User: The target is the ligand-binding domain-containing AsnC/Lrp transcription regulator from Candidatus Bathyarchaeota, possibly just one domain of it: MITAFILLTVKAGTDQKTIEKLRKYGEVKNVYEIYGAYDILARIEADSEEKIRKIQLDLEKDENVWSAQIVRVMSVWKKS

The starting antibody Fv is: VH: QVQLQQSGAELVRPGTSVKISCKASGYTLTNPQIGWVKQRPGHGLEWIGDINPGKGRTNYNEKFKGKATLTADTSSSTAYMQLSSLTSEDSAVYFCATVNRAFHYWGQGTTLTVSS VL: DIQMTQSSSSFSVSLGDRTTITCKASEDLRKGPAWFQQKPGNAPRLLISGLGSLQTGVPSRFSGSGSGKDYTLSITSLQTEDVATYYCQQSSSEEYTFGGGTKLEIK

Co-folded model of the target and the binder:
Amino acid sequence: MITAFILLTVKAGTDQKTIEKLRKYGEVKNVYEIYGAYDILARIEADSEEKIRKIQLDLEKDENVWSAQIVRVMSVWKKS
Amino acid sequence: QVQLQQSGAELVRPGTSVKISCKASGYTLTNPQIGWVKQRPGHGLEWIGDINPGKGRTNYNEKFKGKATLTADTSSSTAYMQLSSLTSEDSAVYFCATVNRAFHYWGQGTTLTVSS
Amino acid sequence: DIQMTQSSSSFSVSLGDRTTITCKASEDLRKGPAWFQQKPGNAPRLLISGLGSLQTGVPSRFSGSGSGKDYTLSITSLQTEDVATYYCQQSSSEEYTFGGGTKLEIK
């Protein structure tokens, strides 16, 4: 399993529509509404990079999605 | 830093069109949308619309549909707003700004005077 | 569309005082409004991009608060450079709207 994040910017007023779309992907495990330069952060777990890229491309076709940027995890520190 | 430089003041006659430019320079953390805002004395600030230059996607205030047309040239990092069928009600200061929900970096403004 | 109402168009305040500017939305906002400062002859300047998110270079005496339909911009110790018109702006609907503005003057 590969862990990645998607940072999205969306057309104003369409945040909830985009979240509903994100929830339909089995690979999307968490969706956060955020402040700052981006509107939505999604955590993705997929069995290949190809699946992650297919999700990104599908999101970018949506008229309400202005950008969808993949963030790959290099390492993780977990508090035990 | 992001800088937006607008074209100069315009004095035009009613019924004509005008095209205002907004040249961007500097670094941004996101794919910027360029928005346009109208300001008249006593009328505050009105959002006209915005454009994502990379995708060419536009979003308009319903009030300005048919009045304003937004375009962009990504090779020159320049956004444009064309205002058509000008009337005295179009006399205002027009700003461009980078927009991601809020209007972050603003151009200096372009004064448009429509006089008969 | 969501209407943004700033009920006071202007008022005079004393240096050093705490001042609040109010903005009322016609509908509940999911994200808090942005706040702008504009001085005559200049473009607006973004102060707060959302609830409590001060922009770089904005003095800490500025703060935003509120929820639902009711929002405030606070200035805890008014300075001479704070003389300006202040606007709120919502981004919770597909069409951005601004409040009518509130002008601060010093007594």

Where do they meet?

Reply: The structures and binding effects described here are inferred by computation, not observed. Numbering is sequential along each chain; binder residues carry HC (heavy chain) or LC (light chain), and unprefixed residues are the target's.

The site is mostly loops. Acidic Asp15 and Asp39 form salt bridges with HC Arg101 and LC Lys31, beside Tyr35. HC Gln33 and HC Lys55 rest against Trp66, while HC Arg57 hydrogen-bonds to the backbone nearby. CDR-L3 meets the loop from Lys11 to Thr14. This design is our initial baseline.

User: What does HC Asn52Phe do in CDR-H2?

Reply: Predicted binding is unchanged. The asparagine only grazes Trp66, whereas the phenyl ring lies against Trp66 and Ser67, and contacts with Tyr35 appear elsewhere. The added contact brings no clear benefit, so the substitution is not kept.

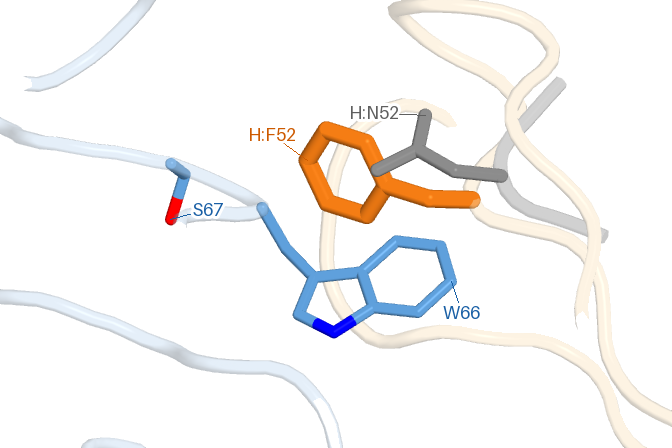
HC Asn52Phe beside Trp66 and Ser67, with the old side chain gray, the new one orange and target residues blue. Here and below, any dashes link polar atoms that lie close in one sampled model; only those that persist from model to model count as bonds in the text.

User: And HC Leu29Val, in CDR-H1?

Reply: There is no predicted gain or loss. Leucine brushes Tyr38, the shorter valine makes no steady contact, and HC Lys55 stops packing against Trp66. The position seems peripheral, and the baseline stays.

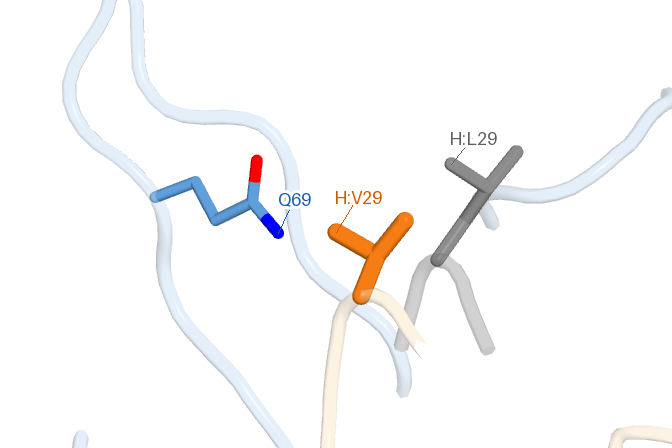
HC Leu29Val near Gln69, with the old binder overlaid on the new pose.

User: What about HC Asn59Arg, in CDR-H2?

Reply: Predicted binding is reduced, so asparagine stays. It sits against Lys11, and a longer, positive side chain may crowd or repel that lysine. This is an inference, since the variant cannot be placed reliably on the target.

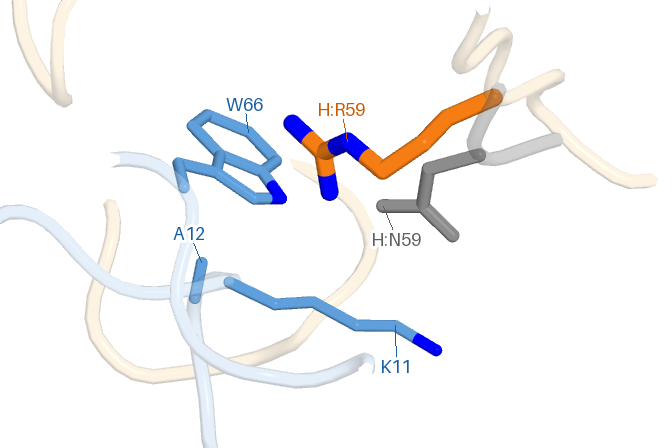
HC Asn59Arg with Lys11, Ala12 and Trp66.

User: How does LC Glu94His fare in CDR-L3?

Reply: It is a comparable predicted binder and is not adopted. Glutamate pairs with the charge of Lys11 and touches Gly13 and Thr14. Histidine instead contacts Lys11, Ala12 and Trp66, with a main-chain hydrogen bond to Ala12. These may offset losing the salt bridge and the contacts of HC Lys55 against Trp66 and HC Arg57 with Glu60.

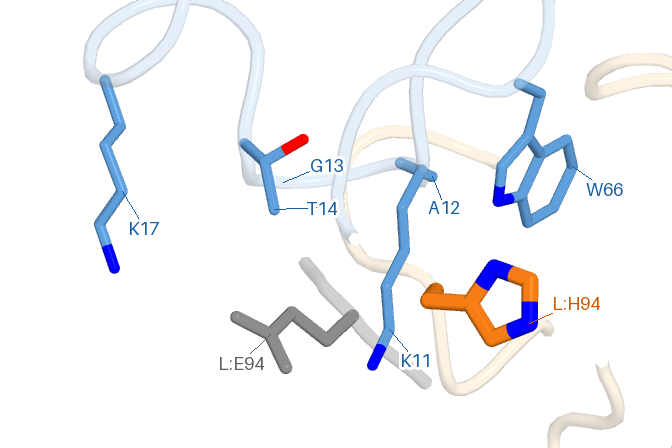
LC Glu94His with Lys11 through Thr14, Lys17 and Trp66.

User: What happens with HC Arg101His, in CDR-H3?

Reply: Predicted binding holds level, leaving the baseline as it is. The salt bridges to Asp15 and Asp39 go, but histidine still lies against Asp39 and hydrogen-bonds to it. A polar partner may suffice here, at least with positive LC Lys31 nearby.

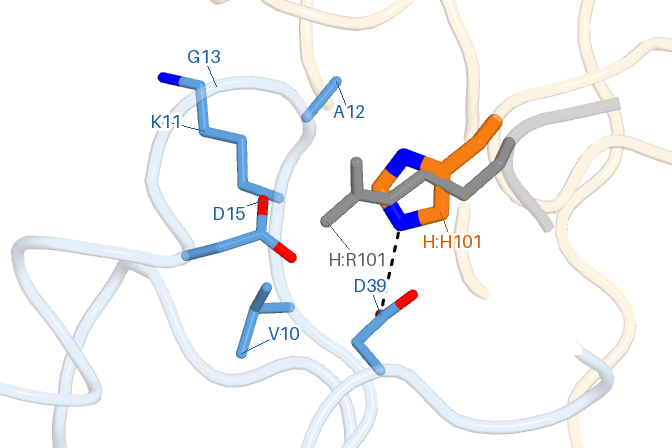
HC Arg101His with Asp15, Asp39 and the loop around Ala12.

User: What does LC Glu94Tyr give?

Reply: Predicted binding is about the same, and glutamate remains. Tyrosine trades the Lys11 salt bridge for packing against that lysine and a main-chain bond to Ala12, while HC Lys55 loses contacts with Val65 and Trp66. As with histidine, a negative charge appears optional here.

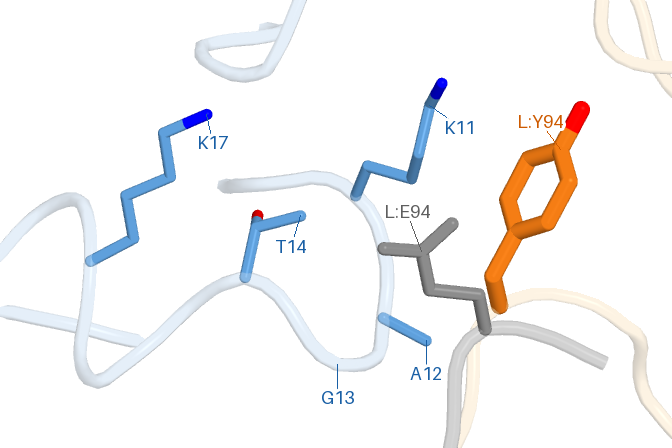
LC Glu94Tyr beside Lys11 through Thr14 and Lys17.

User: Suppose one step combines HC Asn100Gln, LC Arg30Ser and LC Ser93Arg?

Reply: That is a predicted loss, and none is kept. In the baseline, HC Asn100 hydrogen-bonds to the Ala37 backbone, LC Arg30 touches Gln16 and pairs with Glu33, and LC Ser93 skims Ala12 and Gly13. Serine cannot reproduce that salt bridge, but with simultaneous substitutions and no dependable bound structure, the cause is unresolved.

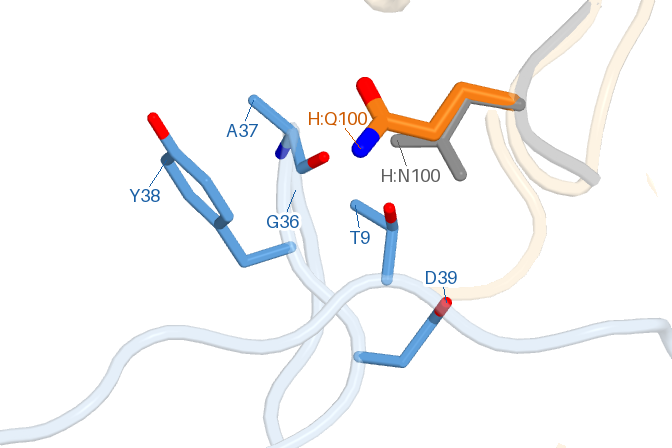
HC Asn100Gln overlaid on the earlier pose, near Thr9 and Gly36 through Asp39.

User: And LC Ser92Lys, in CDR-L3?

Reply: The predicted effect is neutral, so serine stays. A faint contact with Gly13 becomes a hydrogen bond between backbones, which does not use the lysine's charge. HC Asn100 reaches Thr9, but HC Lys55 and HC Arg57 lose bonds to the target backbone, perhaps cancelling any benefit.

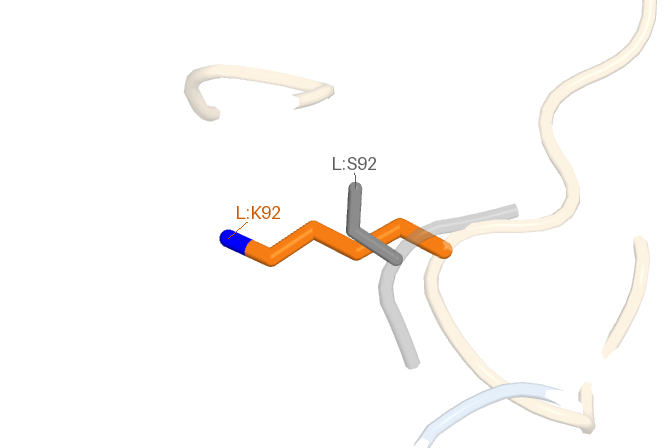
LC Ser92Lys, with no target residue close enough to draw.

User: What of HC Arg57Tyr with LC Arg30Ile and LC Ser93Arg?

Reply: This is expected to be a weaker binder and is set aside. Its placement is uncertain. HC Arg57 normally bonds to the backbone of Glu60, Asp62, Glu63 and Val65, a network that tyrosine's single hydroxyl is unlikely to match. However, this step also removes LC Arg30 and adds LC Arg93, as the previous combination does, so those remain suspects.

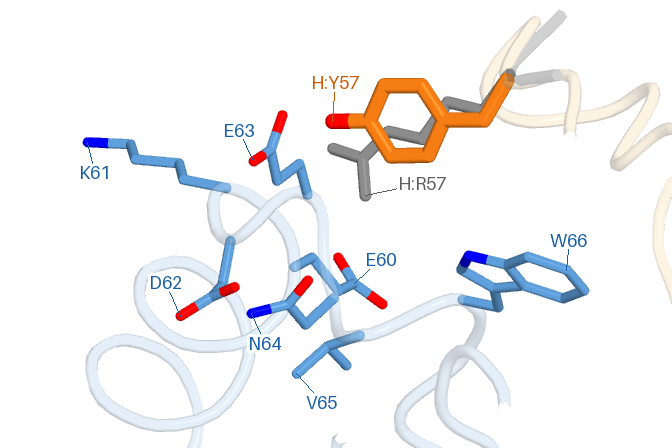
HC Arg57Tyr along Glu60 through Trp66.

User: What does LC Lys31Phe do in CDR-L1?

Reply: Predicted binding is improved, and this becomes the baseline. Lysine bridges to Asp15 and Asp39 and leans on Tyr35; phenylalanine keeps only the Tyr35 contact. HC Arg101 still serves both acids, so an aromatic neighbor for Tyr35 may be worth more than a second charge that is costly to bury.

Shifts elsewhere could also matter. HC Asp50 and HC Asn59 now meet Trp66, and the HC Thr58 backbone bonds to Lys11, while LC Glu94 releases Lys11 and Thr14.

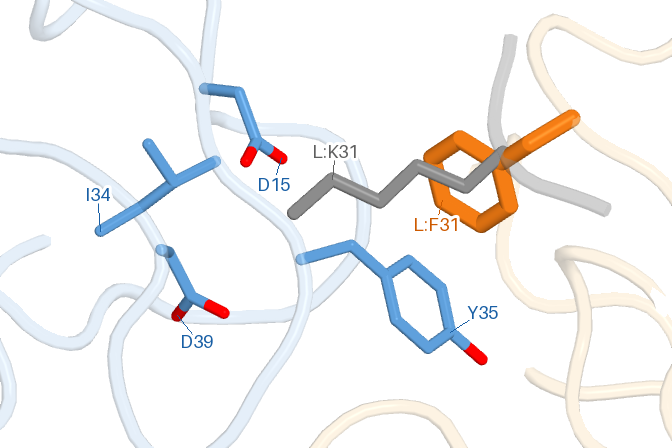
LC Lys31Phe with Asp15, Ile34, Tyr35 and Asp39.

User: How about HC Thr30Val, HC Arg101Met and LC Leu51Tyr together?

Reply: The predicted loss is large, and the baseline holds. Beforehand, HC Thr30 contacts Tyr38, LC Leu51 contacts Tyr35, and HC Arg101 engages both aspartates, Tyr35 and the Ile34 backbone. Methionine would leave those acids without a positive partner now that LC Lys31 is gone. That explanation is plausible, but the variant has no trustworthy pose and the other substitutions may contribute.

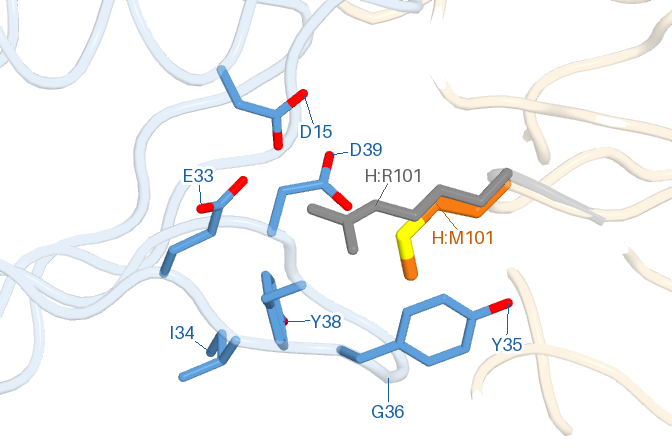
HC Arg101Met overlaid on the earlier pose, near Asp15, Ile34, Tyr35 and Asp39.

User: What comes of HC Asp50Ala, HC Arg57Asn and LC Gly50Ala?

Reply: The result is a poorer predicted binder, which is discarded. HC Ala50 scarcely reaches Trp66, where the aspartate rested. HC Asn57 still touches Trp66 but lacks arginine's backbone bonds to Glu60, Asp62 and Val65. LC Ala50 loses glycine's main-chain bond to Tyr35, and LC Phe31 also leaves that ring. New salt bridges to Glu33 and Lys11 apparently fail to compensate, though no single substitution can be blamed.

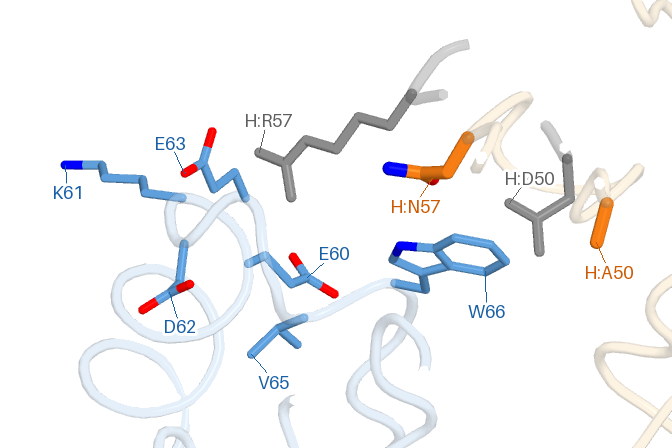
HC Arg57Asn and HC Asp50Ala near Glu60, Asp62, Val65 and Trp66.

User: And HC Asn52Phe with LC Ser53Ile and LC Tyr96Arg?

Reply: This brings a large predicted gain, and all three enter the baseline. HC Phe52 extends asparagine's Trp66 contact to Thr9 and Ser67, plausibly because its broad ring covers more of the strand surface. LC position 53 has no steady contact before or after, and LC Arg96 only grazes Ala12, where tyrosine packed. LC Glu94 regains Lys11 and Thr14, while some hydrogen bonds elsewhere disappear.

HC Asn52Phe alone is neutral in the starting design, so it cannot take the credit. The contacts do not explain the size of this change.

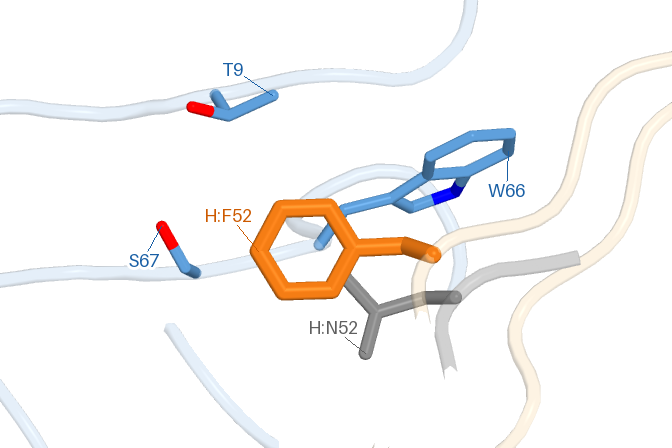
HC Asn52Phe with Thr9, Trp66 and Ser67.

User: What about HC Thr58Ser, HC Arg101Ile and LC Ser93Ala?

Reply: Predicted binding is sharply reduced, so none carries forward. HC Thr58 and LC Ser93 make only glancing contacts, whereas HC Arg101 supplies salt bridges, backbone bonds and packing around Asp39. No reliable complex emerges, but a nonpolar side chain facing the acids is again the likeliest cause. Unlike the histidine tolerated earlier, isoleucine cannot hydrogen-bond to them.

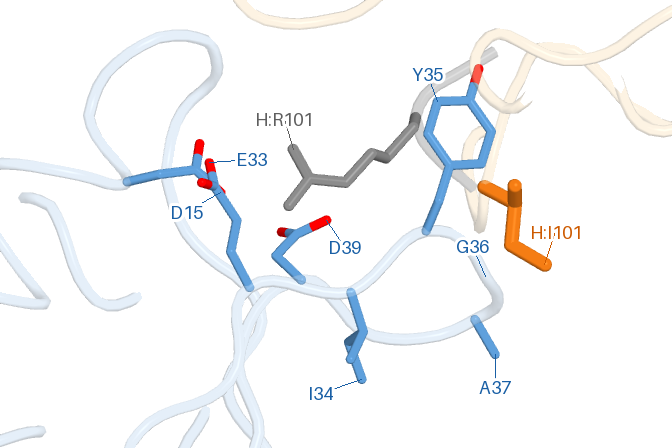
HC Arg101Ile overlaid on the earlier pose, near Asp15, Ile34, Tyr35 and Asp39.

User: How do HC Asn31Ser, LC Ser92His and LC Ser93Asn fare?

Reply: The variant is expected to be a much weaker binder, and the baseline stands. HC Ser31 loses asparagine's hydrogen bond to the Ala37 backbone. LC His92, like serine, hardly meets Gly13, while LC Asn93 turns a light touch there into a main-chain bond. HC Arg101 adds a bridge to Glu33. The lost Ala37 bond or crowding in CDR-L3 may matter, but the contacts leave so large a drop unexplained.

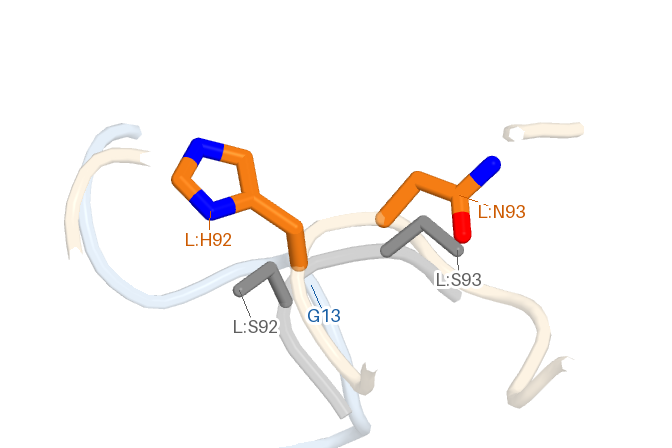
LC Ser93Asn and LC Ser92His beside Gly13.

User: Which design comes out best overall?

Reply: The one carrying HC Asn52Phe, LC Lys31Phe, LC Ser53Ile and LC Tyr96Arg: VH: QVQLQQSGAELVRPGTSVKISCKASGYTLTNPQIGWVKQRPGHGLEWIGDIFPGKGRTNYNEKFKGKATLTADTSSSTAYMQLSSLTSEDSAVYFCATVNRAFHYWGQGTTLTVSS VL: DIQMTQSSSSFSVSLGDRTTITCKASEDLRFGPAWFQQKPGNAPRLLISGLGILQTGVPSRFSGSGSGKDYTLSITSLQTEDVATYYCQQSSSEERTFGGGTKLEIK

It is a far better predicted binder than the start, with moderate confidence in its modelled interface.

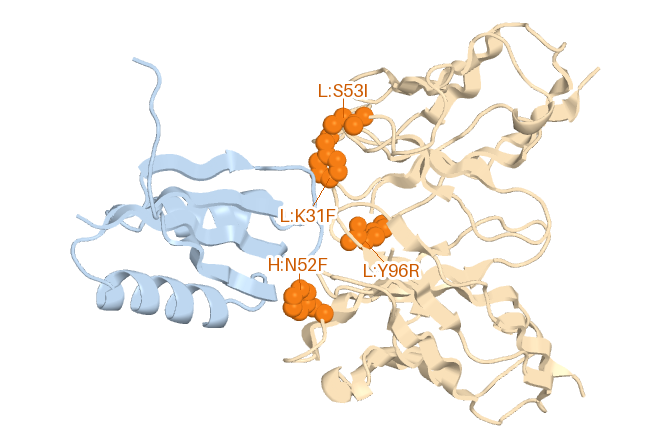
The final complex, with the target pale blue, the binder pale orange and substituted side chains as orange spheres.

User: So what does this target want from a binder?

Reply: The predictions favor a positive or hydrogen-bonding side chain at HC 101, facing Asp15 and Asp39, and an aromatic ring at LC 31 against Tyr35, supported by LC Gly50 and LC Leu51. Around Trp66, they favor packing from HC Asp50, HC Asn59 and HC Phe52, the last with a benefit seen only alongside the light-chain substitutions. HC Arg57 and HC Asn31 supply hydrogen bonds to the target backbone, and LC Arg30 pairs with Glu33. LC 94 is more permissive, accepting glutamate, histidine or tyrosine in the starting design.

They disfavor arginine at HC 59, beside Lys11. Less certainly, because the evidence comes from combined substitutions, they also argue against nonpolar residues at HC 101, larger side chains at LC 93, and giving up HC Arg57, HC Asn31 or LC Arg30.